# Nanobody variants against ribosomal protein uS2c

The target is small ribosomal subunit protein uS2c from Galdieria sulphuraria.

Target sequence: MTTSVVTLSELLAARVHLGHRFNKWNPKMVSFIYAERNKVHIIDLVQTAFLLGEACDYVKLLAKKGKKFLFVGTRQELNTILAEEAERCNSFYINQRWLGGLLTNWVTIKSRVQALEKKESEGFFNSLPKKESARLKKELDKLRRYFNGIRKMNTLPDVVIIIDQRKDLTAVQECNKLNIPTICIVDTNCNPDIVDLPIPANDDAICSVKLILGKLVDFIKEGQIERELSKTS

Starting nanobody, numbered sequentially: QVQLQESGGGLVQPGGSLRLSCAASGFTSDYFVMYWVRQAPEKGLEWVSTIWLIDDLTYYKDSVKGRFTVSRDNAKNTLYLQMNSLKPEDAAQYYCATRGRYGPPFAYRGQGTQVTVSS

Predicted starting complex, target first:
Amino acid sequence: MTTSVVTLSELLAARVHLGHRFNKWNPKMVSFIYAERNKVHIIDLVQTAFLLGEACDYVKLLAKKGKKFLFVGTRQELNTILAEEAERCNSFYINQRWLGGLLTNWVTIKSRVQALEKKESEGFFNSLPKKESARLKKELDKLRRYFNGIRKMNTLPDVVIIIDQRKDLTAVQECNKLNIPTICIVDTNCNPDIVDLPIPANDDAICSVKLILGKLVDFIKEGQIERELSKTS
Amino acid sequence: QVQLQESGGGLVQPGGSLRLSCAASGFTSDYFVMYWVRQAPEKGLEWVSTIWLIDDLTYYKDSVKGRFTVSRDNAKNTLYLQMNSLKPEDAAQYYCATRGRYGPPFAYRGQGTQVTVSS
Repeated sequence: MTTSVVTLSELLAARVHLGHRFNKWNPKMVSFIYAERNKVHIIDLVQTAFLLGEACDYVKLLAKKGKKFLFVGTRQELNTILAEEAERCNSFYINQRWLGGLLTNWVTIKSRVQALEKKESEGFFNSLPKKESARLKKELDKLRRYFNGIRKMNTLPDVVIIIDQRKDLTAVQECNKLNIPTICIVDTNCNPDIVDLPIPANDDAICSVKLILGKLVDFIKEGQIERELSKTS
Repeated sequence: QVQLQESGGGLVQPGGSLRLSCAASGFTSDYFVMYWVRQAPEKGLEWVSTIWLIDDLTYYKDSVKGRFTVSRDNAKNTLYLQMNSLKPEDAAQYYCATRGRYGPPFAYRGQGTQVTVSS
């Protein structure tokens, strides 16, 4: 790949190369590991730069075709960064909790949220016993918090970007079942075989995740701009 | 286990066309992406094009965009590179490649097929 979207210096400064301790690695990551230093595996940043560039090219072309993106990262320290980057490119996100069946049972889950919201707007909760009304309102509040980033998502996403494979393994599995392409940051303790576009990188450091997400979103925005411009020709 | 075999190279005049083939044998269901790459004498390996296999989306090096087209036939497990309006600078050994299950981007490639463009 001849397109460079990021320099090795930028990747080093963001601590992208610092993997997990050598004894916590997944052997399937062996080809992405450059060296071991201070009992920590060092990720091969040449491969990171190439695979990030490939992922950036892919998302730009998808955005040019008007495709929908879903960003997934439910670790608490990433909540704000994930939401901000997804919103920067008018895309969807899950940053609280991945509900099992979110994608594979999408119609049912969305209908449940819509039904509860309708009942609230019609005053139905006021006609129920106090204990039952509180329970339904608590359930609705929980669903609203979890679904904040996908409120306007009317159909399944066309591609899913996953930050922490191990934390959000259920999301990876659902995408694979539905044949939805996955772009995933894979640290040295991850399985690169279960995602479509692995980006070998440090998934613990906020600066590493922010750099990678920022580049992906920059290219999504470029594709979206190119799409808007093509509508005026 | 995966074997890639390129064919269809040859000698053409400038402005001519060639169609390269890449036959894949072995199991390739885990492969997400394939590439065409080329190598001119005394030069390094140069990326030419990418195809993402899940959706057949294609992407090209700027110097070949509009002249080269990647396609595939899933029934024959074959990837194609249609090269039109060939230029002397396109002369090279052409390879199809894949990342495979593990390892770096161009970990698996065939023996290549030679494309010669003579004035």

All structures and outcomes here were computed, and none came from a binding experiment.

## Round 1: P105F

P105F, in CDR3, left predicted affinity about where it was. Pro105 had rested against target Phe50, and the larger phenylalanine also reached Gln47 and Leu51 on the same helix. Elsewhere, binder Arg99 lost its hydrogen bond to the target's Asp196 backbone, and binder Lys65 came near the like-charged target Lys64. Such costs may have offset the extra packing. The starting design remained the current lead.

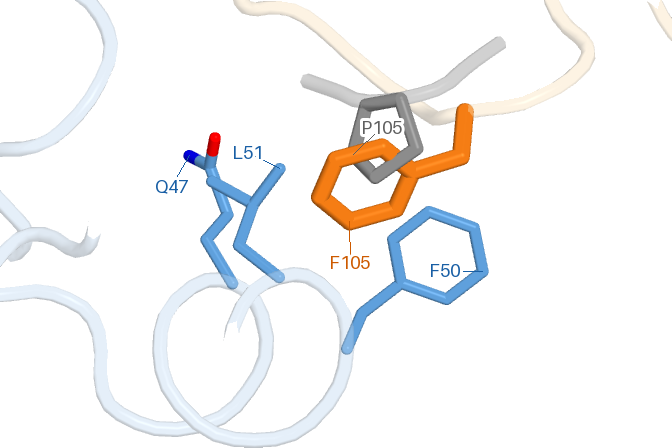
P105F beside target Gln47, Phe50 and Leu51, with the old side chain in gray, the new one in orange and target residues in blue. The close-ups each come from a single predicted structure, whose polar contacts are dashed; some don't hold up in repeat predictions, and the text doesn't count them.

## Round 2: V33N

With V33N in CDR1, the nanobody was predicted to bind about as well as before. Valine had packed against target Glu54, whereas asparagine hydrogen-bonded to it. A donor suits a carboxylate, but binder Trp52 also lost contact with target Asp57 and Leu61, which possibly cancelled the benefit. The change was not kept.

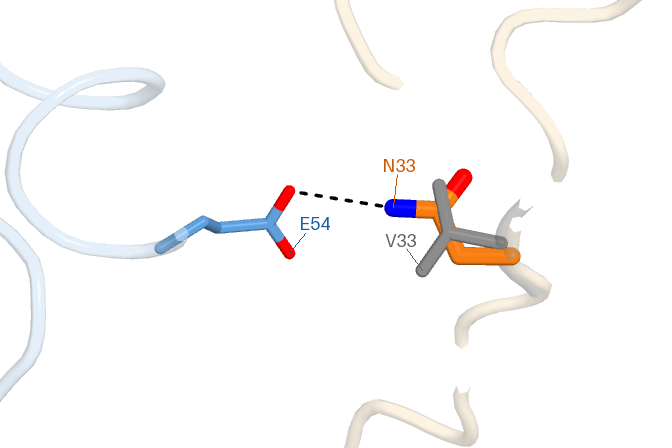
V33N next to target Glu54.

## Round 3: R101E

The CDR3 change R101E made the design far less likely to bind, by the model. Arg101 had lain against target Asp193, and with glutamate there the nanobody could not be placed reliably. Repulsion between the acidic side chains is a reasonable inference, although there were no trustworthy new contacts to confirm it. Arg101 stayed.

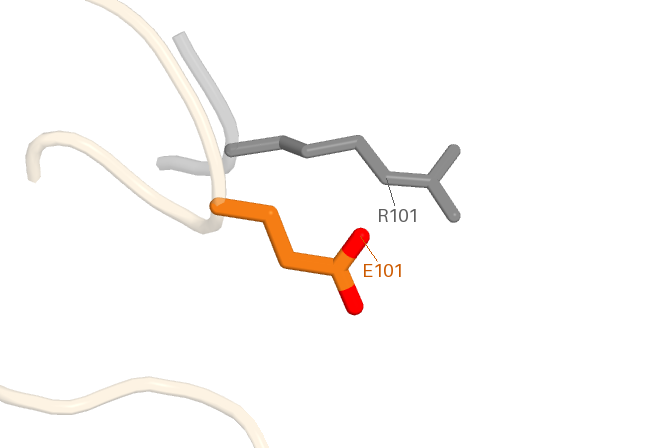
R101E, with the old binder overlaid on the new pose and no target residue near enough to draw.

## Round 4: L57M+G103Q

Predicted affinity decreased sharply with L57M+G103Q. In CDR2, Leu57 had nestled against Tyr58, Leu61, Leu62 and Lys65 of a target helix, while Gly103 in CDR3 only grazed target Ser31, Phe32 and Gln47. The variant gave no dependable binding geometry. Methionine may have fitted the helix less well, or glutamine may have crowded the loop, but the effects could not be separated. Both were discarded.

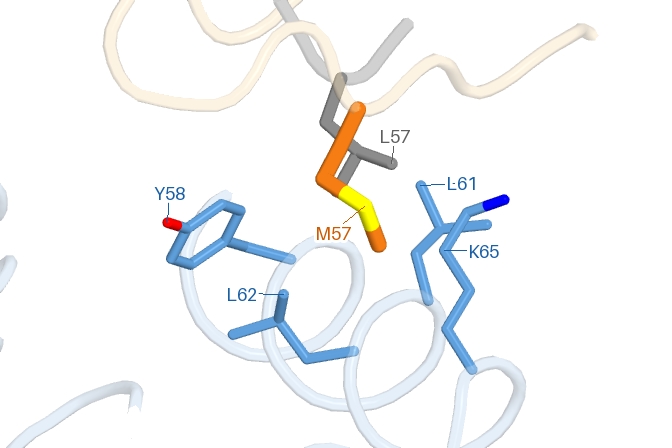
L57M among target Tyr58, Leu61, Leu62 and Lys65.

## Round 5: D55E+G103S

D55E+G103S was predicted to destabilize the complex. Asp55 in CDR2 had hydrogen-bonded to target Tyr58, and the longer glutamate formed a salt bridge with target Lys67 instead. Binder Ser103 merely brushed target Ser31.

Binder Leu57 and Tyr59 each gave up some helix packing, and Arg99 lost its bond to the target backbone. These losses may have outweighed the salt bridge, though neither change was tested alone. The current lead was unchanged.

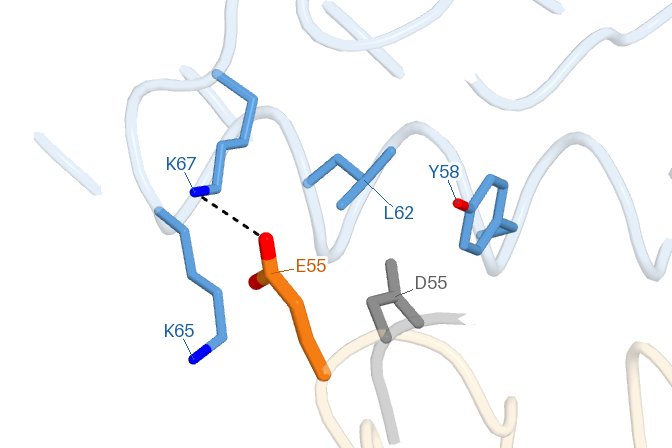
D55E with target Tyr58, Leu62, Lys65 and Lys67.

## Round 6: I54P+Y102S

With I54P+Y102S, predicted affinity increased greatly. Ile54 in CDR2 had touched target Pro181, while proline made no consistent contact. In CDR3, Tyr102 had simply leaned on target Asp193. Serine kept that contact, added a hydrogen bond to it and also met target Pro192. Nearby, binder Pro104 gained packing against target Ser31, and Pro105 against target Leu51.

A small hydroxyl side chain may have let CDR3 settle closer, and proline may have stiffened CDR2, but the credit belongs to the pair. This variant became the current lead.

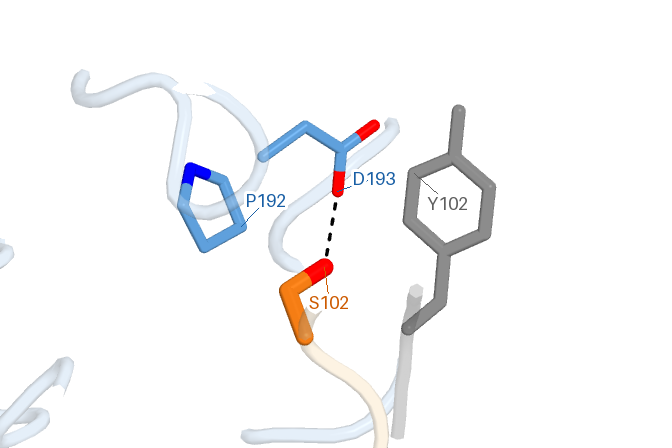
Y102S near target Pro192 and Asp193, with the old binder overlaid on the new pose.

## Round 7: R101K

R101K made no appreciable difference to predicted binding. In the current lead, Arg101 only skimmed target Asp193 and Val195, whereas lysine packed against Asp193. Taken with the glutamate result, this suggests that charge mattered more than exact shape beside this acidic residue. Arginine was retained.

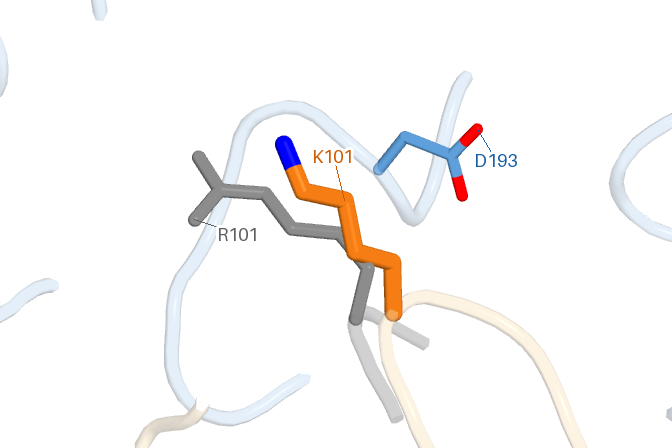
R101K beside target Asp193.

## Round 8: P104H

The nanobody carrying P104H was predicted to bind worse than the current lead. Pro104 had sat against target Ser31, and histidine contacted target Gln47 instead. Binder Arg101 gained a salt bridge with target Asp196, but Arg99 lost its bond to that residue's backbone, and Pro105 came off target Leu51. Proline's rigid ring may have held CDR3 in a shape that served its neighbors, and it stayed.

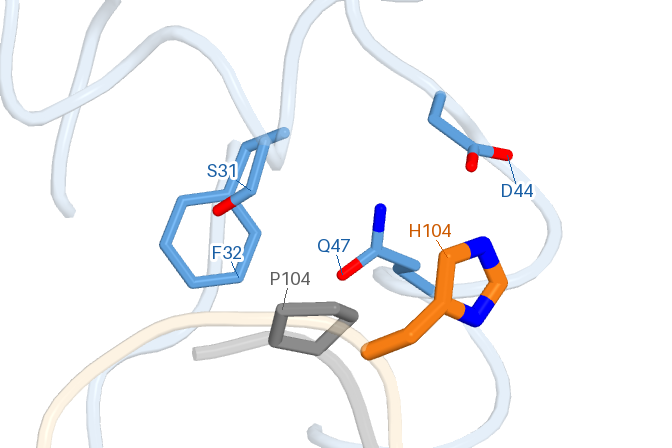
P104H with target Ser31, Phe32, Asp44 and Gln47.

## Round 9: V33T

V33T was predicted to stabilize the complex. In the current lead, Val33 made only glancing contact with target Glu54. Threonine both packed against that glutamate and hydrogen-bonded to it, and binder Trp52 gained a hydrogen bond to it too.

Threonine keeps valine's branched shape while adding a hydroxyl. That could explain why it helped where asparagine had been neutral, although asparagine was tried in an earlier background. V33T joined the current lead.

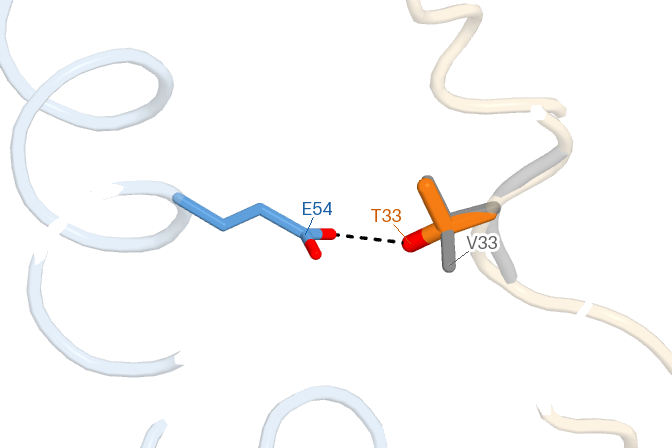
V33T next to target Glu54.

## Round 10: R99M

After R99M, in CDR3, the design was far less likely to bind, by the model. Arg99 had packed against target Leu51, formed a salt bridge with Glu54 and hydrogen-bonded to the Asp196 backbone. No reliable pose emerged with methionine, which can mimic arginine's nonpolar stem but has neither its charge nor its donors. Losing those probably drove the result, and the change was dropped.

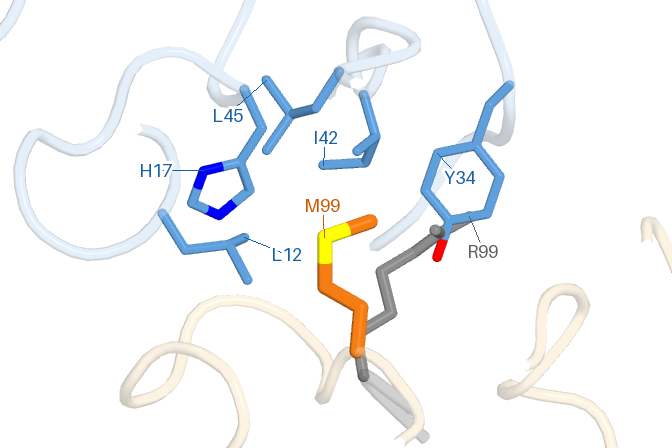
R99M with target Leu12, His17, Tyr34, Ile42 and Leu45, the old binder overlaid on the new pose.

## Round 11: Y59H

Predicted affinity increased slightly with Y59H in CDR2. Histidine lay against target Asp57 and Leu61 just as tyrosine had, while binder Asp55 lost its hydrogen bond to target Tyr58. The contacts did not explain the small gain. His59 was carried forward into the current lead.

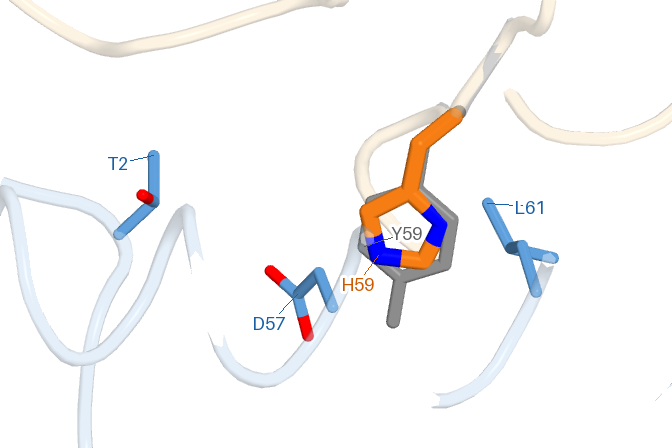
Y59H beside target Thr2, Asp57 and Leu61.

## Round 12: R99N

The R99N variant was predicted to bind worse. Asparagine scarcely reached target Phe50 and Leu51, and arginine's links to Glu54 and Asp196 were gone. Binder Thr33 and Trp52 also lost their hydrogen bonds to target Glu54, although binder Thr50 gained one. Alongside methionine, this suggests that the position needed reach and a charged, hydrogen-bonding tip together. Arg99 was kept.

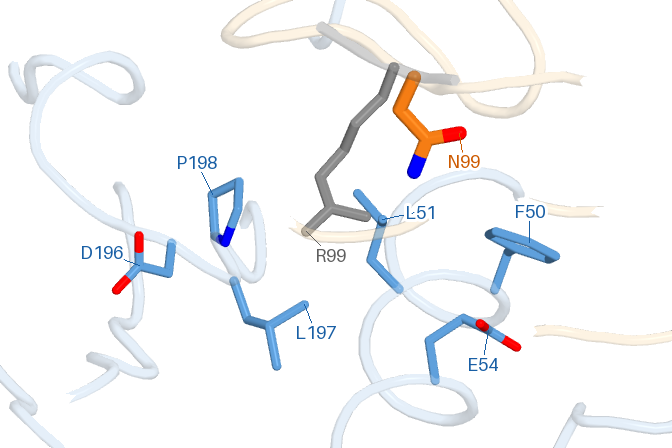
R99N with target Phe50, Leu51, Glu54, Asp196, Leu197 and Pro198.

## Round 13: F106M

F106M, in CDR3, left the predicted stability of the complex essentially unchanged. Phe106 had contacted target Met1 and Phe50, and methionine held on to Phe50 alone. Binder Asp55 regained its bond to target Tyr58, while Leu57 slipped off target Leu61. A flexible hydrophobic side chain apparently sufficed here, but the change was not adopted.

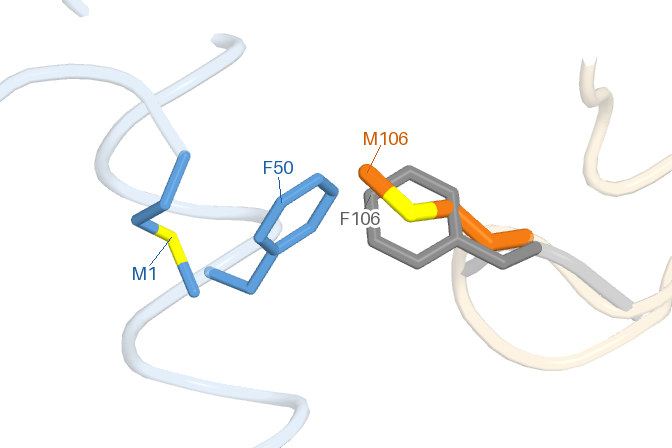
F106M beside target Met1 and Phe50.

## Round 14: F32N

F32N, in CDR1, was predicted to destabilize the complex severely. Phe32 had packed among target Tyr58, Pro181, Asp196 and Leu197, whereas asparagine found no lasting contact. Binder Tyr31 picked up target Pro181 and Asp196, but Thr33 and Trp52 lost their hydrogen bonds to target Glu54. The small polar amide probably could not fill this largely hydrophobic patch, unsettling the adjacent network. Phe32 stayed.

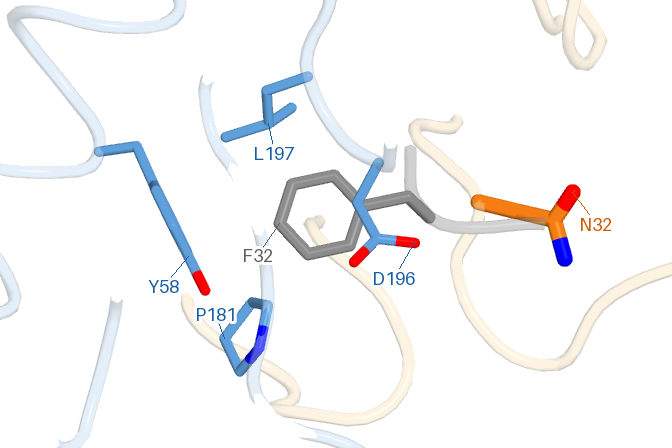
F32N among target Tyr58, Pro181, Asp196 and Leu197.

## What this target wants from a binder

The best design overall came from round 11 and carried V33T+I54P+Y59H+Y102S. It was predicted to bind far better than the starting nanobody, with a confidently modelled interface.

Final sequence: QVQLQESGGGLVQPGGSLRLSCAASGFTSDYFTMYWVRQAPEKGLEWVSTIWLPDDLTHYKDSVKGRFTVSRDNAKNTLYLQMNSLKPEDAAQYYCATRGRSGPPFAYRGQGTQVTVSS

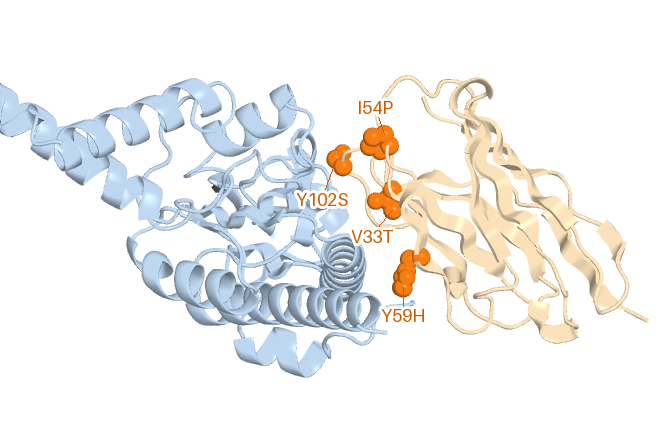
The final complex, with the target in pale blue, the binder in pale orange and side chains that differ from the start as orange spheres.

The predictions favor surrounding target Glu54 with hydrogen-bond donors, here binder Thr33, Tyr35 and Trp52, together with a long, positive Arg99 that also reaches the target's Asp196 backbone. Around this polar center they favor hydrophobic packing. Binder Phe32 supplied an aromatic ring beside target Tyr58 and Leu197, Trp52 and Leu57 covered the helix around target Leu61, and either phenylalanine or methionine at binder position 106 served against target Phe50. Histidine had a slight edge at binder position 59.

Near target Asp193, the predictions favor arginine or lysine at binder position 101 and a small hydroxyl side chain at 102, the latter supported only in combination with Pro54. They also favor keeping binder Pro104. They argue against an acid at 101, a neutral replacement for Arg99, a small polar residue at 32, and the pairs L57M+G103Q and D55E+G103S. An added contact brought no predicted gain in several variants that loosened existing ones, so each change is best judged across the whole interface.